# Mutating a nanobody against a McjB C-terminal domain protein

Target, a microcin J25-processing protein McjB C-terminal domain-containing protein from Cytophagia: MKRLTLTQLKNICLSIRESIELNKSKTNLFKEFPQGCCRDASLIVGIILKKMGAIELVYCRRDFDLHYKSHAWLEYNSFIIDITADQFDTTIPNVIVSRTPIMPFHQKQHEEPLTFSIAGMDAIDLLKDMEIIEGALSPKFSS

Starting nanobody (VHH): DVQLVESGGGLVQPGGSLRLSCAASESIAGINLLAWYRQGPGEQRELVAVILLSGKTTYADSVKGRFTISRDNAKNMVYLLMSNLRPEDTAVYYCNRNGEEPWGQGTQVTVSS

Predicted structure:
């Protein structure tokens, strides 16, 4: 079993986020990224990580009441991975890869293995959007 | 690398107050997220309070209403004002940026009757 390192995870997440930002107008699910995209962004990140050999990815979720709807992110090898936390405050880091929770809302209420079924009714749109986002990724994660 | 040095811990009675300080070796004016964590004996390190570059603060449920985090960018300082302290607040307290290494040595707070 080959584990992705902190540096690899940060670089991949930065690349994915850059691709989403540059191409969001061409997508169905990411037009308002990072707003309202936490599930879909987590799925895209998770699928790409799986293609790079990551296993045992966990989809994490916390539901909010009156003032917040919900938030979702990934856990992998005890890393919290979140590329949409700045939807709540633009000064929150826009890519989070951390073994330590950095916001109170990273206290999960629900977790499940990451599977594509989480996309639900958005599955077809997500596949189309992922082709755009993955196809526009930086050719390499140069150091 | 920014070094963060915690101070101000001590022994205090239940119901008491204490202010922790965190001195940064470099400017914190551009640091998005500064936080206090704590770790009790045999426990995992837990998030206590966060202050964002925007000035917004957020707290763990266990300390909400009792603790106040603040930052003074001009002095490169982060503070944690703790009031109405309880024995379960006993821990080593750590100041940290963005949840990243390195961690400081922390400052011990002991709440004992």
């Amino acid at each position: 079993m080959k584990r992705l390192t902190l540096t690899q995870l940060k670089n991949i997440c930065l690349s994915i986020r850059e691709s989403i930002e540059l191409n969001k107008s061409k997508t169905n699910l990411f037009k308002e990224f990072p707003q309202g995209c936490c599930r879909d962004a987590s799925l895209i990140v998770g699928i790409i990580l799986k293609k790079m050999g990551a296993i045992e990815l966990v989809y994490c979720r916390r539901d909010f009441d009156l003032h917040y709807k919900s938030h979702a992110w990934l856990e992998y090898n005890s890393f919290i991975i979140d590329i949409t936390a700045d939807q709540f405050d633009t000064t929150i880091p826009n890519v989070i890869v951390s073994r330590t929770p950095i916001m109170p809302f990273h206290q999960k209420q629900h977790e499940e293995p990451l599977t594509f079924s989480i996309a639900g009714m958005d599955a077809i749109d997500l596949l189309k959007d992922m082709e755009i986002i993955e196809g526009a990724l930086s050719p390499k994660f140069s150091s | 690398d920014v070094q963060l040095v915690e101070s101000g811990g001590g022994l205090v009675q239940p119901g008491g107050s204490l202010r922790l300080s965190c001195a940064a070796s470099e400017s914190i004016a551009g640091i998005n997220l500064l936080a206090w964590y704590r770790q009790g004996p045999g426990e995992q390190r837990e998030l206590v309070a966060v202050i964002l570059l925007s000035g917004k603060t957020t707290y763990a449920d266990s300390v909400k209403g009792r603790f106040t985090i603040s930052r003074d960018n001009a002095k490169n300082m982060v503070y944690l004002l703790m009031s109405n302290l309880r024995p379960e607040d006993t821990a080593v307290y750590y100041c940290n940026r963005n949840g990243e290494e390195p961690w400081g040595q922390g400052t011990q707070v002991t709440v004992s009757s």

The site centred on two target loop segments: D89 to P93, which mixed polar groups with the hydrophobic I92, and T100 to M103, which formed a largely nonpolar patch with the adjoining P104. Numbering is sequential along each chain, not by an antibody scheme. All structures and changes in binding described here were predicted by computation, and none was measured.

## Step 1: V50F

V50, in CDR2, lay at the edge of contact with target I102, M103 and P104. Phenylalanine here ranked far lower than the starting design, which remained the incumbent. No reliable pose emerged, possibly because the space beside the patch could not hold a ring.

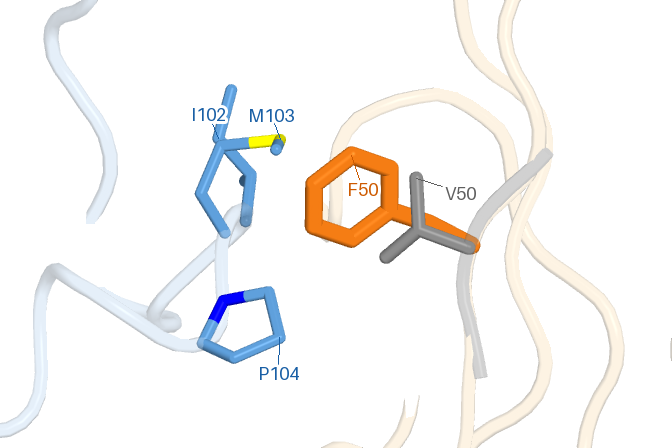
V50F laid onto the earlier pose near target I102, M103 and P104, with the old side chain gray, the new one orange and target residues blue. Throughout, dashed lines are the polar contacts of just the one model drawn; only those that persist from model to model count as bonds in the text.

## Step 2: L33F and Y59F

L33, in CDR1, rested against target I102 and M103, while Y59, in CDR2, grazed target P104. The pair was predicted to destabilize the complex and was dropped. F33 kept the leucine's partners and added target I92 and P93, so the contacts did not explain the loss.

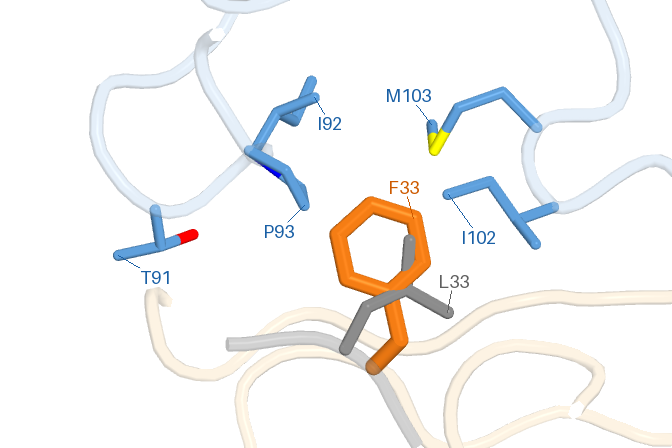
L33F with target I92, P93, I102 and M103.

## Step 3: N32D

N32, in CDR1, lay against target T91 and hydrogen-bonded to its backbone. The mutation ranked lower, leaving the incumbent in place. The variant could not be placed with confidence. Aspartate lacks the amide's hydrogen-bond donor and adds a negative charge, which may have been unwelcome near a backbone carbonyl.

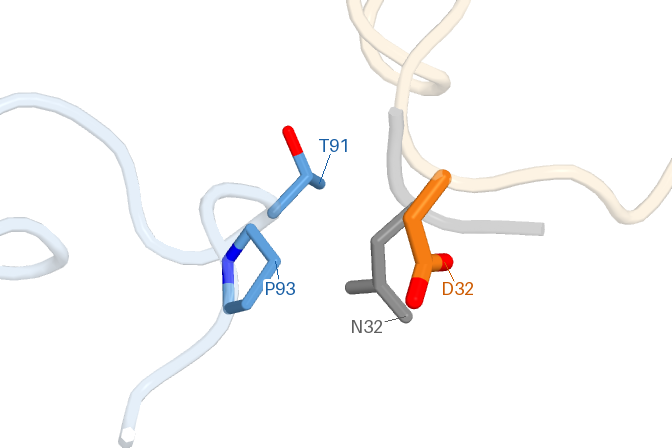
N32D with target T91 and P93.

## Step 4: L52F and Y59F

L52, in CDR2, contacted target D89 and I92, and Y59 skimmed target P104. This combination ranked below the incumbent. F52 touched target I92 and M103, while L53 lost target T91 and S54 lost its hydrogen bond to target D89. The ring may have displaced the loop, although Y59F could also have contributed.

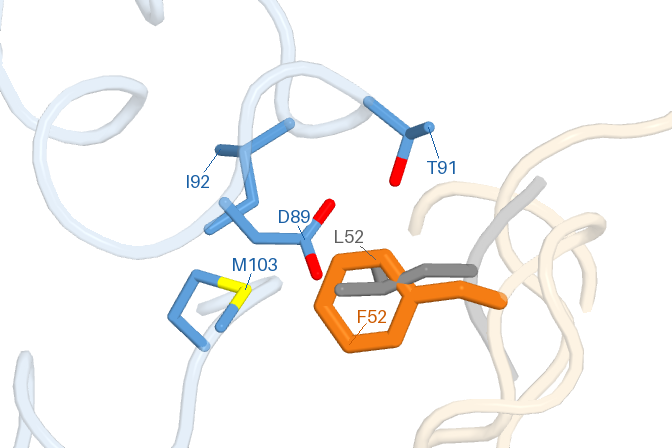
L52F with target D89, T91, I92 and M103.

## Step 5: L33Y and S54K

L33 sat on target I102 and M103. S54, in CDR2, hydrogen-bonded to target D89 and, through its backbone, to target T91. A large destabilization was predicted, and neither mutation was kept. There was no trustworthy pose, but lysine probably could not reproduce serine's short hydrogen bond, and burying a tyrosine hydroxyl may have added a cost.

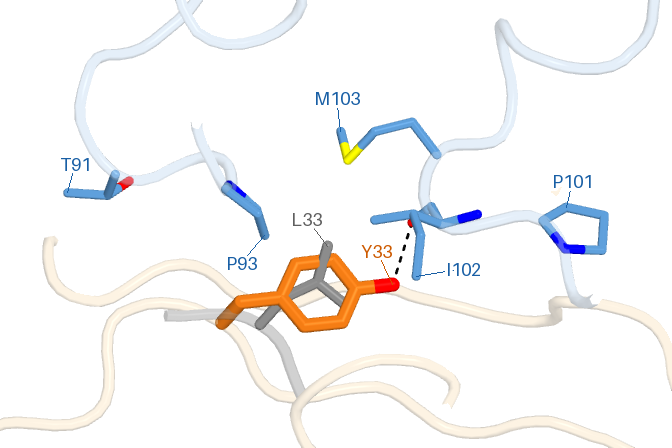
L33Y with target P93, P101, I102 and M103.

## Step 6: L53R

L53, in CDR2, leaned on target T91. With arginine the ranking was essentially unchanged, so leucine stayed. R53 made the same contact, suggesting that its aliphatic stem could stand in for leucine while the charge added little.

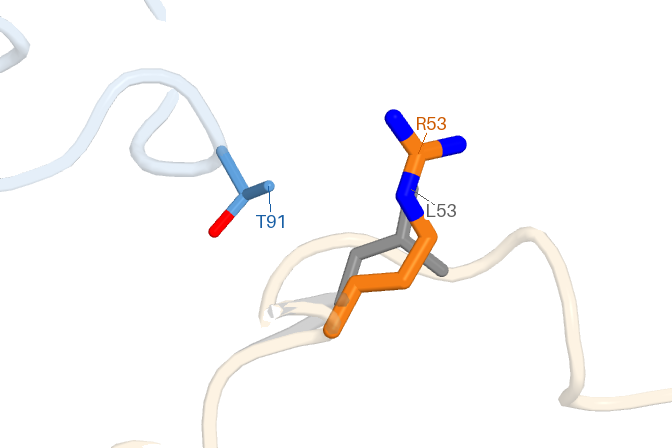
L53R with target T91.

## Step 7: L52V and T58I

L52 contacted target D89 and I92, and T58, also in CDR2, met target P104. The variant ranked higher and became the incumbent. V52 only brushed the target, I58 reached target M103 as well as P104, and K56 gained packing against target D89. A more hydrophobic residue 58 plausibly suited the patch, and a smaller residue 52 may have let the loop settle, but the effects were not separated.

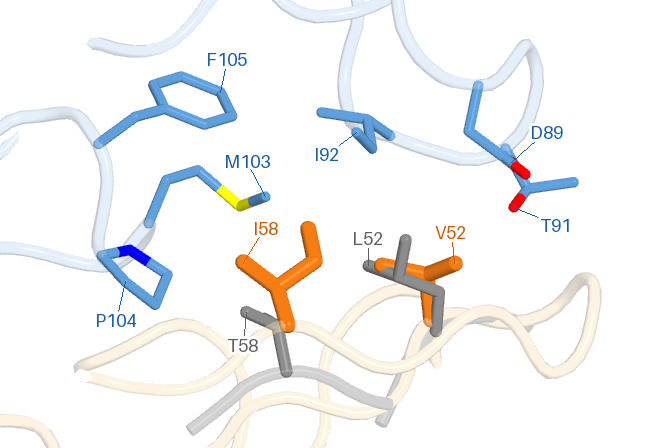
L52V and T58I with target D89, I92, M103 and P104.

## Step 8: L33F and Y59W

L33 now touched target P93, I102 and M103, while Y59 still made only glancing contact with target P104. These mutations ranked far lower and were discarded. No dependable pose was found. The drop was larger than with L33F and Y59F, perhaps because of tryptophan's bulk, although the background also differed.

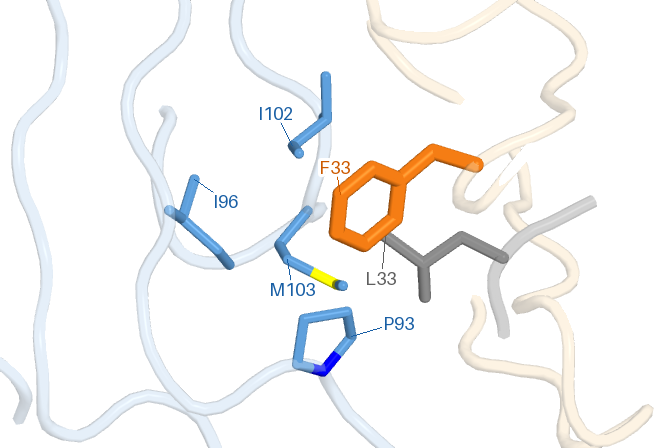
L33F with target P93, I96, I102 and M103.

## Step 9: I58Y

I58 lay across target M103 and P104. Tyrosine was predicted to stabilize the complex and was carried forward. Y58 retained both contacts and added target I92. This single mutation suggested that an aromatic ring could bridge the hydrophobic residues of the two target segments where isoleucine fell short.

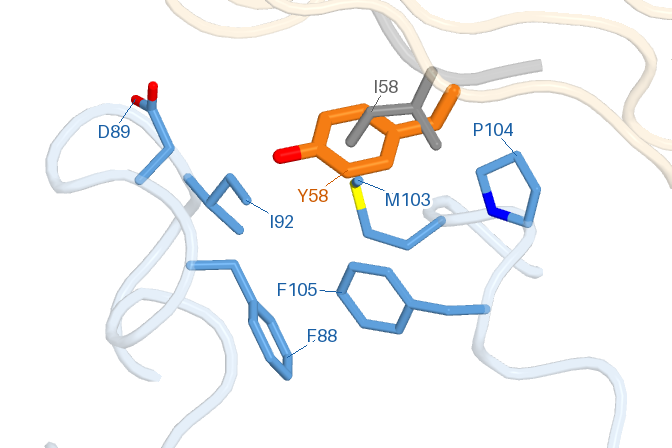
I58Y with target F88, I92, M103 and P104.

## Step 10: S54N and G99F

S54 hydrogen-bonded to target D89, and G99, in CDR3, scarcely reached target T100 and I102. The result ranked far below the incumbent. Without a credible pose, the cause stayed uncertain. Asparagine may have been too long for serine's hydrogen bond, or CDR3 may have needed glycine's small size and flexibility.

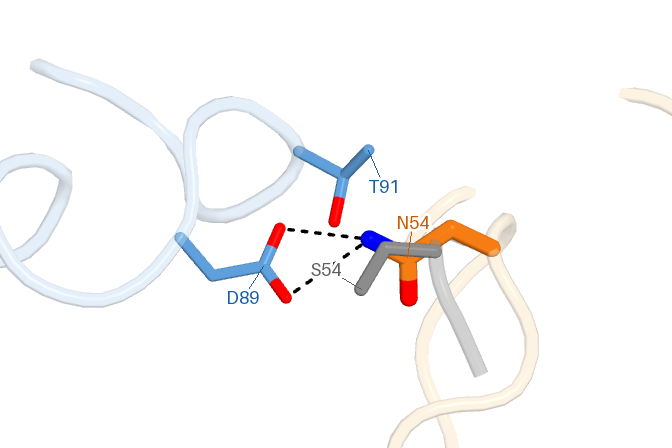
S54N with target D89 and T91.

## Step 11: N32I and N98Y

N32 by now only grazed target T91, as N98, in CDR3, did target I102. The pair was predicted to destabilize the complex strongly and was set aside. I32 met target P93, Y98 remained marginal, and L33 lost target M103. The larger side chains may have shifted the binder off the patch, though these small contact changes hardly explained so large a drop.

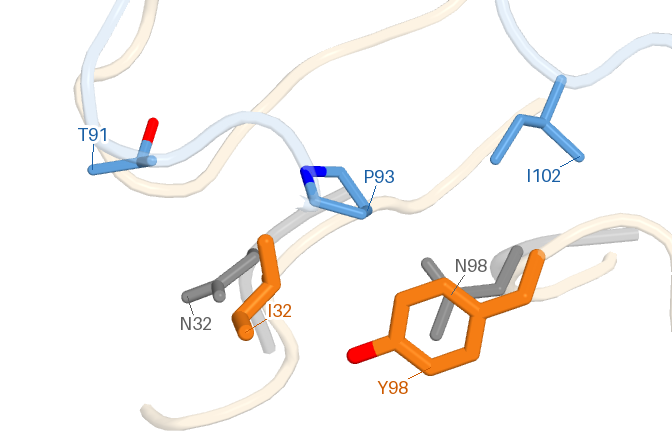
N32I and N98Y with target T91, P93 and I102.

## Step 12: Y58T and G99Q

Y58 spanned target I92, M103 and P104, while G99 sat at the fringe of target T100 and I102. The ranking fell steeply, and the incumbent stood. The binding mode was unresolved. Returning to threonine probably gave up the ring's hydrophobic coverage, and glutamine may also have crowded CDR3.

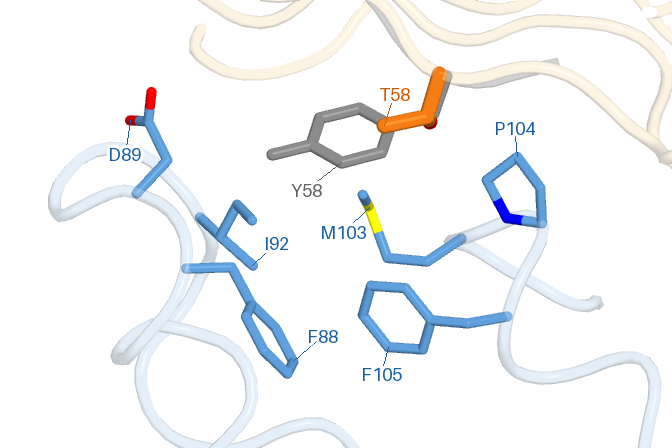
Y58T with target I92, M103 and P104.

## Step 13: L33F and Y58F

L33 contacted target P93, I102 and M103, and Y58 covered target I92, M103 and P104. Together the mutations ranked higher, giving a new incumbent. F33 added target I92 and I96, F58 exchanged target I92 for F88, and the G99 backbone gained a hydrogen bond to target T100.

The two rings appeared to share the nonpolar surface between them. L33F had previously ranked lower alongside Y59 mutations, so either those partners were responsible or F33 depended on its surroundings. It was never tested alone.

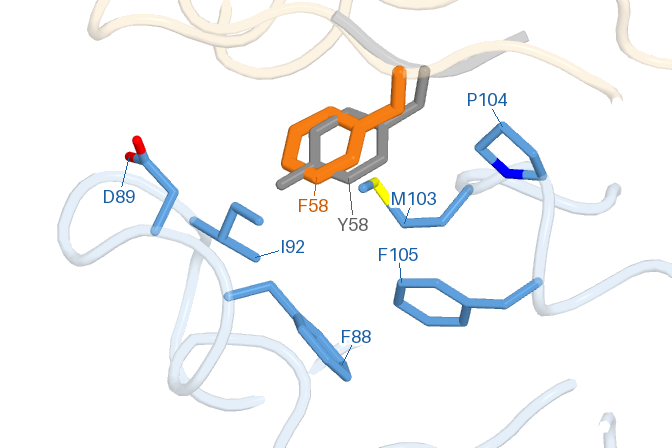
Y58F with target F88, I92, M103 and P104.

## Step 14: F58W

F58 nestled against target F88, M103 and P104. Tryptophan ranked lower, so phenylalanine was retained. W58 gained target I92 and F105 but lost target F88. V52 also lost its packing with target D89 and I92, and L47 its backbone hydrogen bond to target Q107. The larger ring seemed to make room at its neighbours' expense.

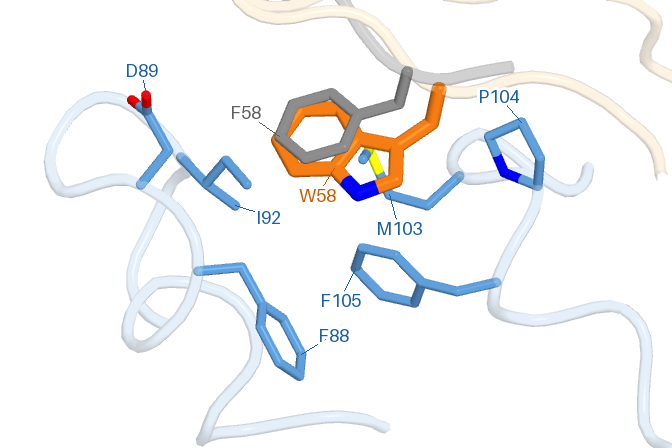
F58W with target F88, I92, M103, P104 and F105.

## Step 15: S54N and K56Y

S54 hydrogen-bonded to target D89 and T91. K56, in CDR2, lay along target D89 and hydrogen-bonded to the backbone of target F88. The prediction was a much less stable complex, and the incumbent was kept. No convincing pose was obtained. Replacing both a small donor and a positive charge probably disrupted the polar network around target D89.

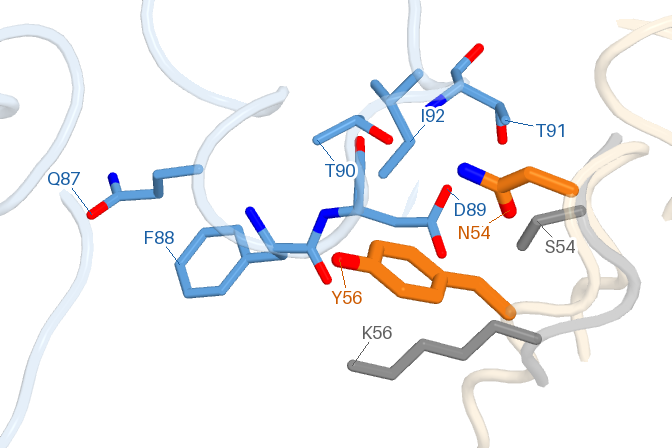
K56Y and S54N laid onto the earlier pose near target F88, D89 and T91.

## The final design

The best design came from step 13: DVQLVESGGGLVQPGGSLRLSCAASESIAGINFLAWYRQGPGEQRELVAVIVLSGKTFYADSVKGRFTISRDNAKNMVYLLMSNLRPEDTAVYYCNRNGEEPWGQGTQVTVSS

It carried L33F, L52V and T58F relative to the start, ranked far higher, and had a confidently predicted interface.

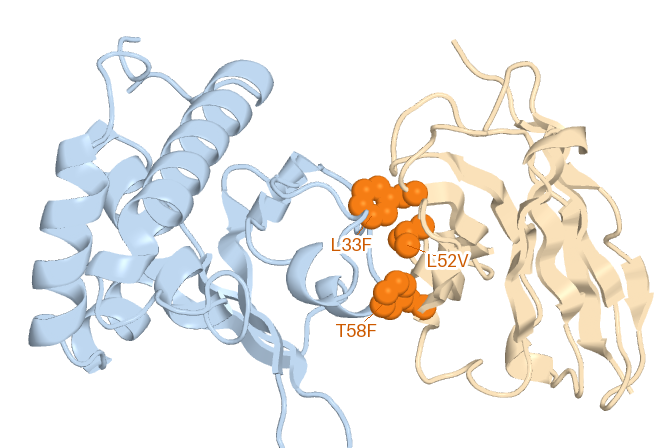
The final complex, with the target pale blue, the binder pale orange and the side chains changed by L33F, L52V and T58F as orange spheres.

## What this target wants from a binder

The predictions favored hydrophobic coverage of target I92, I102, M103 and P104, best provided by phenylalanines at binder positions 33 and 58 with compact valines at 50 and 52. Around target D89 and T91, they favored keeping the binder's small hydrogen-bonding S54 and positive K56, although neither was mutated alone. Position 53 accepted leucine or arginine. Framework residues Y37, L47 and W103 covered target T100 to P104, and binder D61 formed a salt bridge with target R62, but none of these was varied.

The clearest things to avoid were phenylalanine at 50, tryptophan at 58 and aspartate at 32. Variants with tyrosine at 33, phenylalanine at 52, or changes to binder Y59, N98 or G99 also ranked lower, always with a second mutation present. Added bulk tended to be favored where it reached more nonpolar surface while leaving neighbouring contacts intact.